Antibody variants against an ABM domain-containing protein

The target is an ABM domain-containing protein from the Terrabacteria group: MIVLVARYVTRPGMADRVEAAVREMITLSRQEEGCLRYEVNRSVERENEFLLYEVYRDEAALEAHRQSPHFRRIVQETIVPLLEQRERQFYRPVTP

The starting binder is an antibody Fv: VH: QVQLQESGPGLVKPSETLSLTCTVSGFSHSGYFVHWVRQAPGKGLEWLGVIGTDEEPSYNTPFTSRLTISVDTSKNQFSLKLSSVTAADTAVYYCARIDDGAFEHWGQGTLVTVSS VL: EIVLTQSPDFQSVTPKEKVTITCRASQSVSTYLHWYQQKPDQSPKLLIKHASTLESGIPSRFSGSGSGTDFTLTINSLEAEDAATYYCQQSYGVPFTFGQGTKLEIK

Predicted structure:
Amino acid sequence: MIVLVARYVTRPGMADRVEAAVREMITLSRQEEGCLRYEVNRSVERENEFLLYEVYRDEAALEAHRQSPHFRRIVQETIVPLLEQRERQFYRPVTP
Amino acid sequence: QVQLQESGPGLVKPSETLSLTCTVSGFSHSGYFVHWVRQAPGKGLEWLGVIGTDEEPSYNTPFTSRLTISVDTSKNQFSLKLSSVTAADTAVYYCARIDDGAFEHWGQGTLVTVSS
Amino acid sequence: EIVLTQSPDFQSVTPKEKVTITCRASQSVSTYLHWYQQKPDQSPKLLIKHASTLESGIPSRFSGSGSGTDFTLTINSLEAEDAATYYCQQSYGVPFTFGQGTKLEIK
Repeated sequence: MIVLVARYVTRPGMADRVEAAVREMITLSRQEEGCLRYEVNRSVERENEFLLYEVYRDEAALEAHRQSPHFRRIVQETIVPLLEQRERQFYRPVTP
Repeated sequence: QVQLQESGPGLVKPSETLSLTCTVSGFSHSGYFVHWVRQAPGKGLEWLGVIGTDEEPSYNTPFTSRLTISVDTSKNQFSLKLSSVTAADTAVYYCARIDDGAFEHWGQGTLVTVSS
Repeated sequence: EIVLTQSPDFQSVTPKEKVTITCRASQSVSTYLHWYQQKPDQSPKLLIKHASTLESGIPSRFSGSGSGTDFTLTINSLEAEDAATYYCQQSYGVPFTFGQGTKLEIK
């Protein structure tokens, strides 16, 4: 399993537009067979900041997510131009 | 202080590929975005696309078939390639960064002429 | 695509006069409209962001106003160094677009 934690910082005043876009992205990503978890959180302290928590079965599932039509339309075409910063970090689950 | 600097050949032959580099220094954070903008001689500015340091670009629609924007994060070096160029692609090419919602930082620009 | 139409295309002006440049958007861009100055052989320089916010280091003779579709850049007392081309730019919609430019020359 692959855990992806992403942090988005939007351009000023764009947080509501990014929130609207991620609502659709949540729905569509959760329909992917290899996307085990897709969660998006808006910072309570920093107006333009989002935290994304994503879990994929394997690297092929992550690549399938990045090649999906909804990723291209929502993330690349809609969200990216609204951002000033985006960071991604990858983790492996620690299991008992 | 953020600095951007474009470099590349000044002359490219028709039907060939235009290849440019933007080097970025003075950034205070990782995960930033670099935009590409061009200006034909005596004309206005045209936005080409954007890429983040996580290597995922977004393109202006007319360019999606010819334009490739990429990044080498180890060098803070951003690249633009435009294939199948014509005289219409003659322009000054800029890389730029948005801060606080506007294009606050621009490179000096590099003129690319498409000519036989 | 959101089209920005500037007026006038060209204006020859006398120093110390008030200059007004307009930018009209083909659809609402709210306040996501910015103004840039460009001198020959130079990159654009940000003057006004978000319709009316003066960028740090820009002289106070520059001001911006408007929202929605109609925007104005004003130079209240023109100086010789203000001879340049001025562009509006919207960041409301993708693709980002620029106006065609307004060239100011000194008489």

Binder residues carry H: for the heavy chain or L: for the light chain, and target residues have no prefix. Numbering runs sequentially along each chain rather than following an antibody scheme.

The site spans a strand from E84 to R88, a helical stretch including F71, Q76, V80 and P81, and a loop and helix from R11 to R17. The heavy chain mainly faces the strand and the helical stretch, while the light chain meets P81 and the region around R11.

All structures and binding outcomes here are computer predictions, not measurements. Each variant is built on the current lead, initially the starting design, and compared with it. Edits carry forward only when a variant takes the lead.

1. What does H:G101L do in CDR-H3? Prediction: the variant is expected to be a much weaker binder. The backbone of H:G101 hydrogen-bonds to E84, and with leucine there the antibody cannot be placed reliably. A bulky side chain may prevent that close backbone approach.

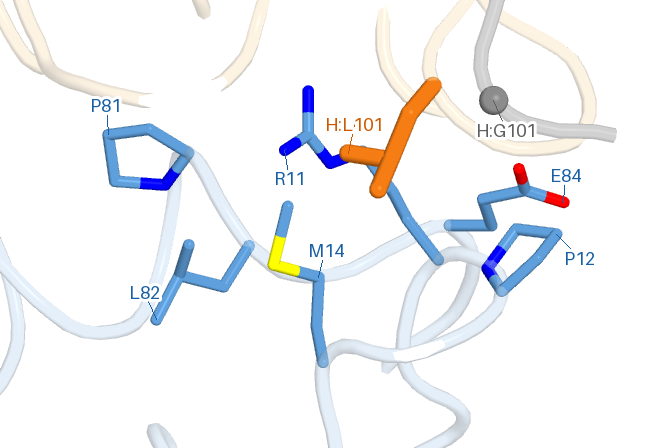
H:G101L is laid onto the earlier pose near R11, P81 and E84, with the old side chain gray, the new one orange and target residues blue. Only one of the repeated predictions is pictured each time, with dashes for its possible hydrogen bonds; the text follows the consensus of the predictions, so the two can differ.

2. How does H:F33T fare in CDR-H1? Prediction: predicted binding is greatly reduced. The phenylalanine rests against V80 and the run from L83 to R86, whereas the threonine variant has no dependable binding geometry. Threonine is probably too small to cover that surface.

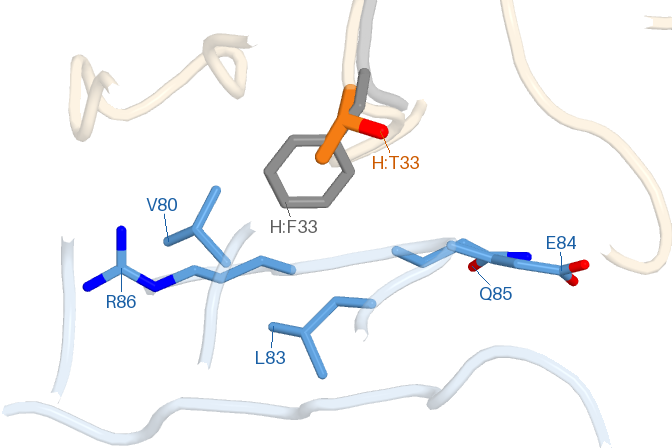
H:F33T is shown with V80 and L83 through R86.

3. What follows from pairing H:F33I with H:G101K? Prediction: the pair is predicted to be severely damaging. It alters both the ring lying against V80 and the strand, and the glycine bonded to E84. No trustworthy complex emerges, and the effects of lost aromatic surface and added lysine bulk cannot be separated.

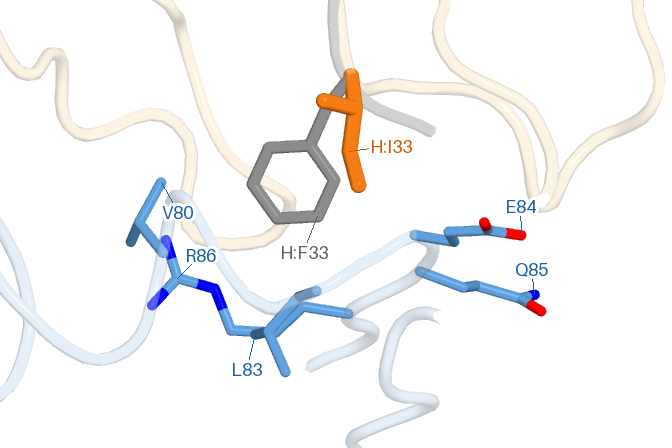
H:F33I is overlaid on the earlier pose beside V80 and L83 through R86.

4. What about L:V94Q in CDR-L3? Prediction: this variant is predicted to bind far more weakly. Valine and glutamine both lie against P81, so the contacts do not explain the drop. A compact nonpolar side chain may simply suit the proline ring better.

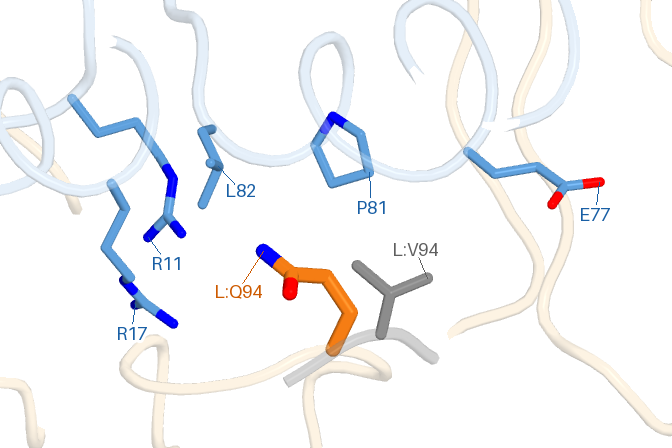
L:V94Q appears with R17, E77 and P81.

5. What happens with H:V34I and H:D99R together? Prediction: predicted binding is greatly improved, and this variant becomes the current lead. H:D99 in CDR-H3 holds a negative charge near the acidic E84, while the arginine only grazes that residue. Neither side chain at H:34 makes a lasting target contact. Elsewhere, the H:P57 backbone gains a hydrogen bond to Q76 and H:S58 settles against V80. Relief of charge repulsion is a plausible cause, though neither edit is tested alone.

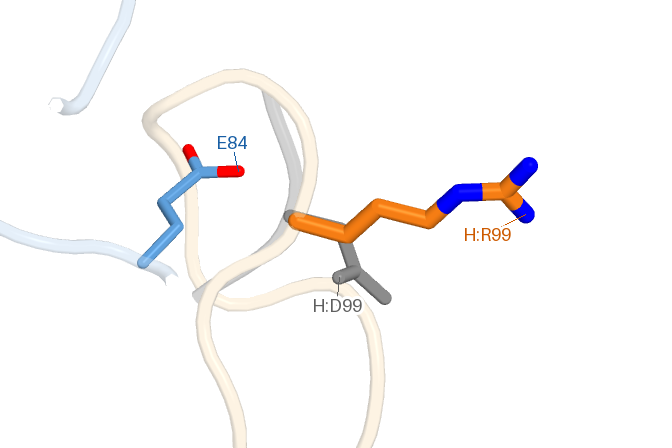
H:D99R is shown beside E84.

6. How do H:F33Y and H:I98V affect binding? Prediction: they are predicted to weaken it sharply. In the current lead, H:F33 lies against V80 and the strand, and H:I98 in CDR-H3 touches R11 and E84. The variant's placement is uncertain. The added hydroxyl might crowd the site, the shorter valine might leave a gap, or both.

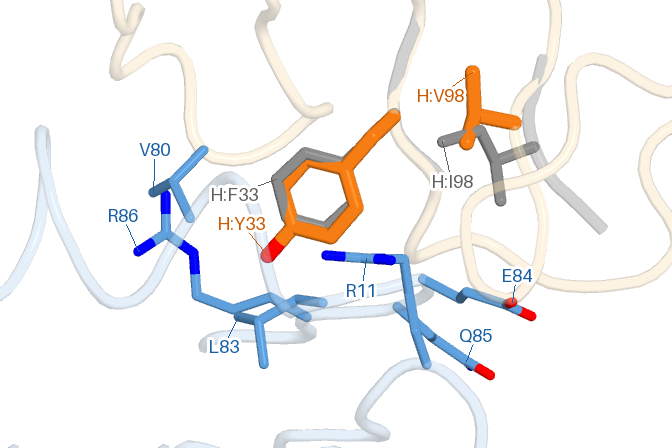
H:F33Y and H:I98V are superimposed on the earlier pose with R11, V80, E84 and R86.

7. What is the effect of H:S58Q in CDR-H2? Prediction: a much weaker binder is expected. The serine hydrogen-bonds to the Q76 backbone and nestles against V80 and P81. Glutamine yields no reliable arrangement, perhaps because it is too long for this space.

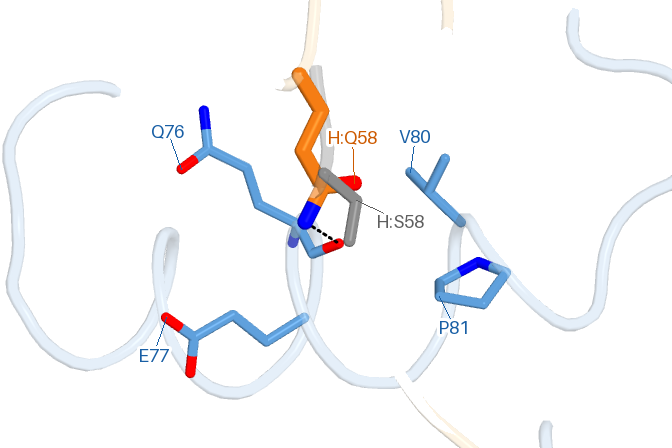
H:S58Q is drawn with Q76, V80 and P81.

8. Where do H:G31D and H:D54W take the design? Prediction: the combination is predicted to be very damaging. H:D31 keeps the glycine's backbone hydrogen bond with R86 and adds a salt bridge to it. In CDR-H2, H:W54 lies along R86, E87 and R88, giving up the aspartate's salt bridges to both arginines. H:H29 also loses contact with Q85, as does H:S58 with V80. The larger side chains may unsettle these loops, but either edit could be responsible.

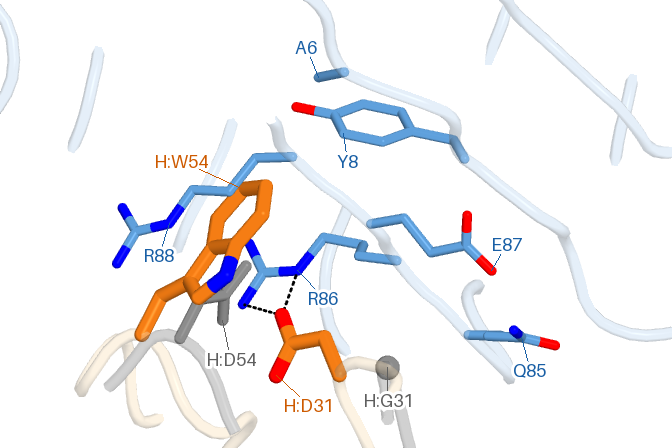
H:D54W and H:G31D are shown with Q85 through R88.

9. And H:G31N on its own? Prediction: predicted binding is strongly reduced. The asparagine touches and hydrogen-bonds to E87, but the backbone bond with R86 disappears, along with the bond from H:P57 to Q76. Glycine may best let CDR-H1 line up against the strand.

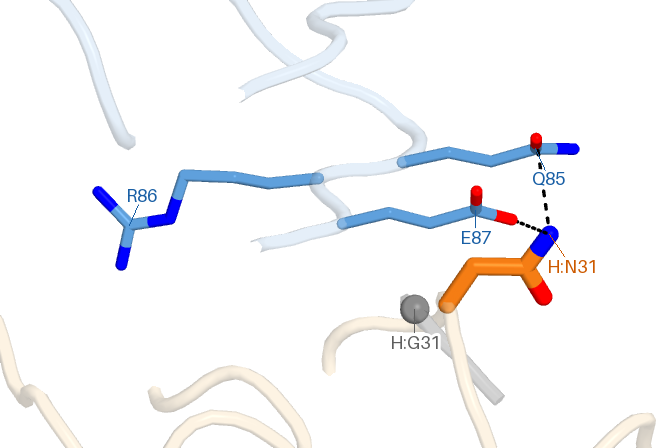
H:G31N appears beside Q85, R86 and E87.

10. What does L:F96Q bring to CDR-L3? Prediction: the variant is predicted to bind much more weakly. The ring's packing against R11 and P81 gives way to a hydrogen bond with R11. Bonds from the L:S91 side chain to R11, L:Y32 to G13 and H:P57 to Q76 are lost too. The new polar contact apparently cannot replace a broad aromatic face.

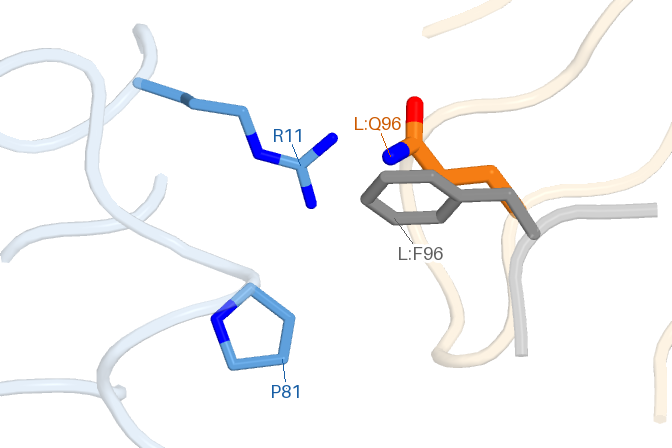
L:F96Q is shown with R11 and P81.

11. How does the pair H:V50K and H:D100H perform? Prediction: it is predicted to weaken binding greatly. H:V50 only brushes V80, and H:D100 bonds to E84 through its backbone. The variant gives no reliable complex to inspect. A lysine charge beside nonpolar V80 could be costly, and histidine could disturb CDR-H3.

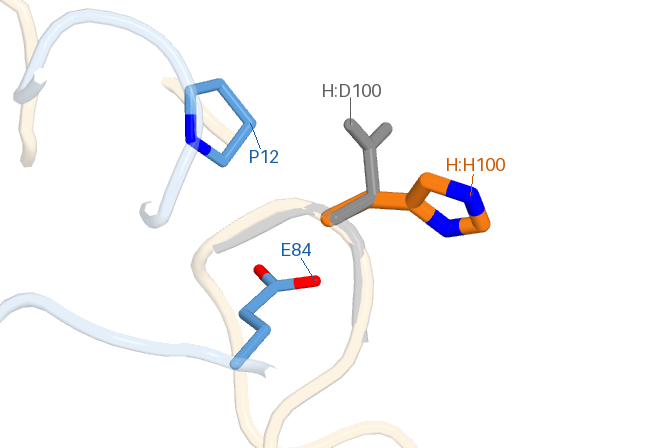
H:D100H is laid onto the earlier pose near P12 and E84.

12. What comes of H:S58D with L:V94D? Prediction: this is expected to be a far weaker binder. H:D58 touches Q76 but lacks the serine's hydrogen bond and its contacts with V80 and P81. L:D94 still meets P81 and now also the acidic E77. Although H:D100 gains a salt bridge to R11, H:E56 loses one to R86. Extra negative charge probably suits this partly nonpolar, partly acidic helix face poorly.

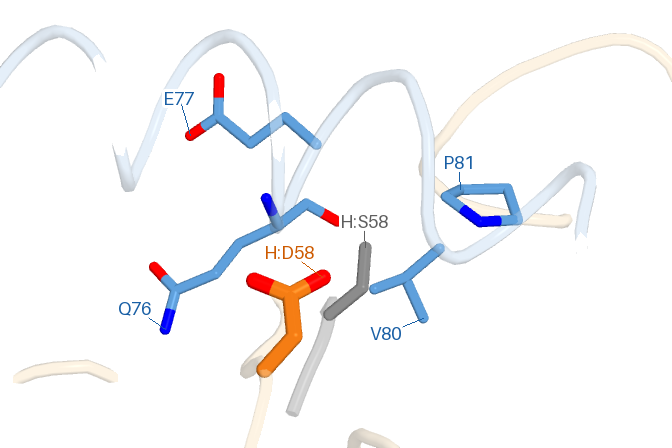
H:S58D is drawn with Q76, E77, V80 and P81.

13. What does L:S91E change in CDR-L3? Prediction: predicted binding is much reduced. Glutamate keeps the backbone bond to R11 and replaces the serine's side-chain hydrogen bond with packing and a salt bridge. However, the bonds from L:Y32 to G13 and H:P57 to Q76 vanish. Fitting the longer side chain may shift the wider interface.

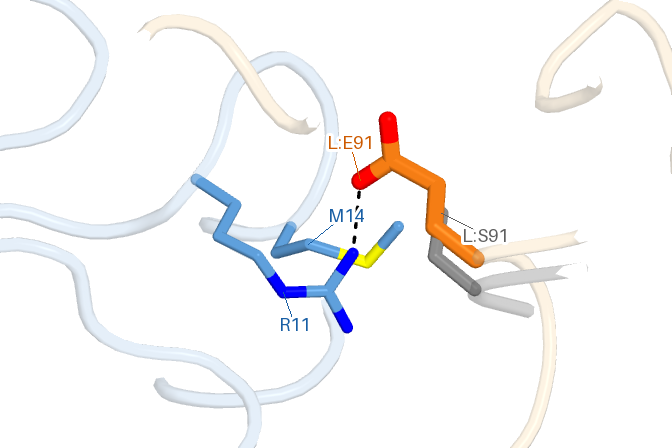
L:S91E appears with R11 and M14.

14. How does H:P57T fare in CDR-H2? Prediction: the variant is predicted to bind more tightly and becomes the current lead. Threonine loses the proline's backbone bond to Q76 and only skims Q76 and V80. Neighbouring H:E56 gains a hydrogen bond to Q76 but loses salt bridges to R66 and R86. These contacts do not readily explain the gain, though removing proline may let the loop relax.

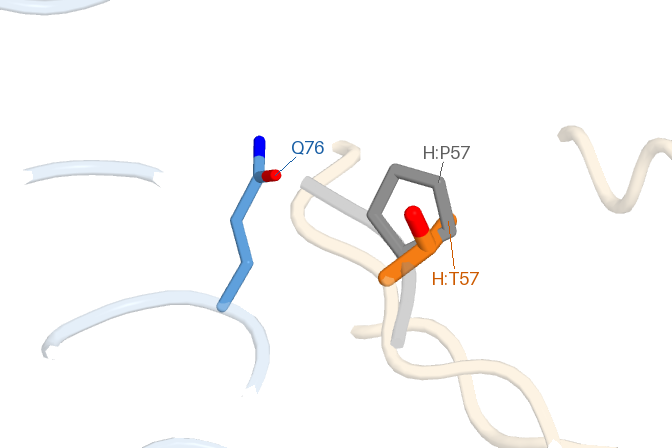
H:P57T is shown beside Q76.

15. What about H:D54S? Prediction: predicted binding is essentially unchanged, so the current lead stays. Serine gives up the salt bridges to R86 and R88 but touches and hydrogen-bonds to R88. H:E56 regains its salt bridge to R86, which may compensate, while the loop's bonds to Q76 rearrange.

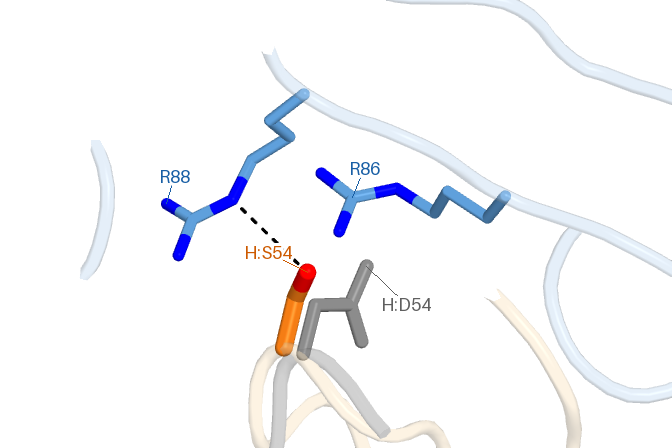
H:D54S is drawn with R86 and R88.

16. What does H:F33T do on the current lead? Prediction: it is again predicted to be highly damaging. The ring's contacts with V80 and L83 through R86 persist in the lead, and without it no dependable placement is found. The intervening edits seem not to lessen the need for phenylalanine.

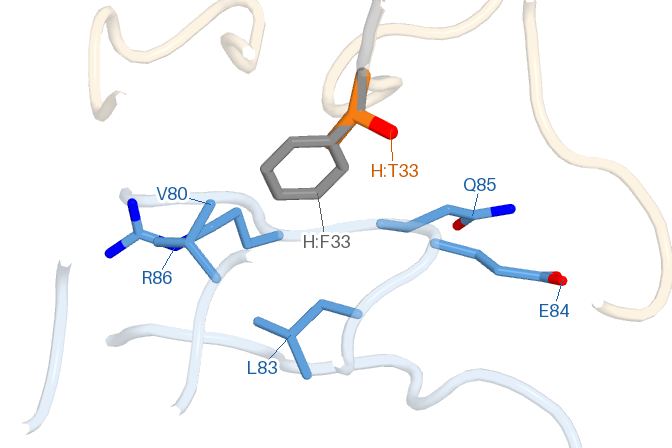
H:F33T appears alongside V80 and L83 through R86.

17. What happens when H:F33E accompanies L:F96Q? Prediction: much weaker binding is expected. The edits remove the rings facing the strand and R11, leaving the complex poorly defined. This fits a preference for phenylalanine at both positions, although the glutamate's own share is unknown.

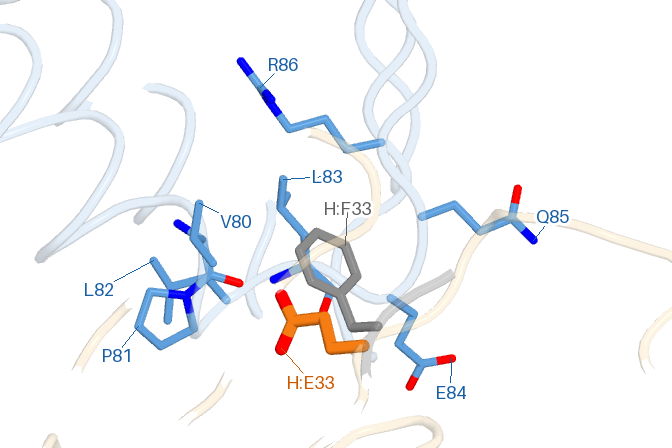
H:F33E is overlaid on the earlier pose with V80 through R86.

18. What is the effect of H:E56D in CDR-H2? Prediction: the edit is predicted to strengthen binding, and the variant becomes the current lead. Aspartate keeps the glutamate's contact with F71 and hydrogen bond to Q76, lies against Q76 and R86, and forms salt bridges with R86 and R88. H:V50 now meets V80 and L:Y92 rests on R17, although H:S58 loses its bond to Q76. The shorter side chain seems to position its charge better between helix and strand.

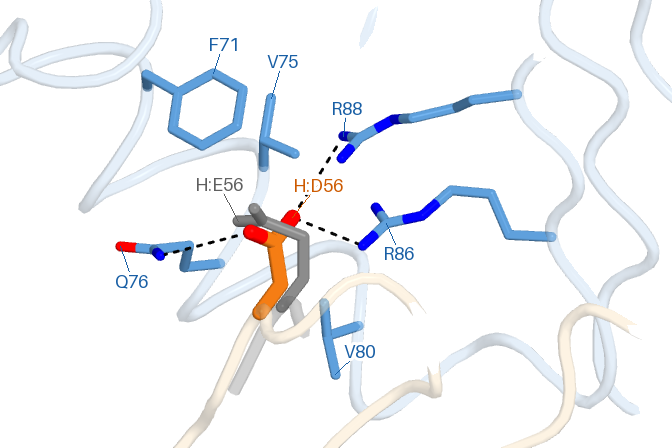
H:E56D is shown with F71, Q76, R86 and R88.

The best design overall is variant 18, which carries H:V34I, H:E56D, H:P57T and H:D99R. Its interface is modelled with confidence, and it is predicted to bind far more tightly than the start.

Its sequence is: VH: QVQLQESGPGLVKPSETLSLTCTVSGFSHSGYFIHWVRQAPGKGLEWLGVIGTDEDTSYNTPFTSRLTISVDTSKNQFSLKLSSVTAADTAVYYCARIRDGAFEHWGQGTLVTVSS VL: EIVLTQSPDFQSVTPKEKVTITCRASQSVSTYLHWYQQKPDQSPKLLIKHASTLESGIPSRFSGSGSGTDFTLTINSLEAEDAATYYCQQSYGVPFTFGQGTKLEIK

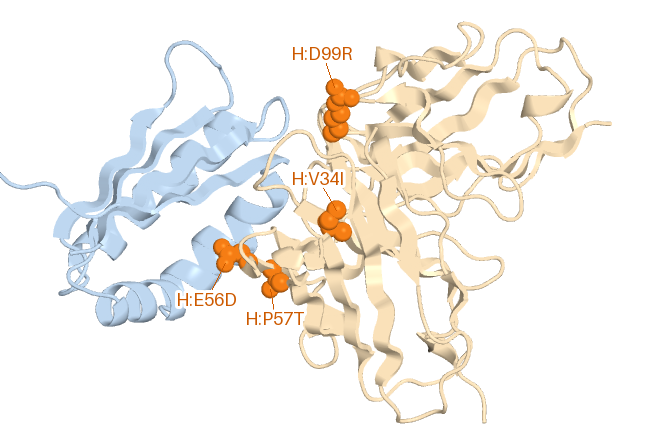
The whole final complex shows the target in pale blue, the binder in pale orange and side chains that differ from the start as orange spheres.

What, then, does this target want from a binder? Along the strand, the predictions favor phenylalanine at H:33 and glycines at H:31 and H:101, whose backbones bond to R86 and E84. Near E84, they prefer arginine to aspartate at H:99, at least alongside isoleucine at H:34. Facing R86 and R88, they favor aspartate at H:56, with threonine next to it at H:57, while H:54 accepts aspartate or serine in the background tested. Around P81 and R11, they favor small serines at H:58 and L:91, valine at L:94 and phenylalanine at L:96.

The predictions argue against replacing either phenylalanine, enlarging those glycines and serines, or placing acids at H:58 and L:94 together. A new salt bridge or hydrogen bond does not by itself improve predicted binding, especially when existing packing or backbone bonds are lost with it.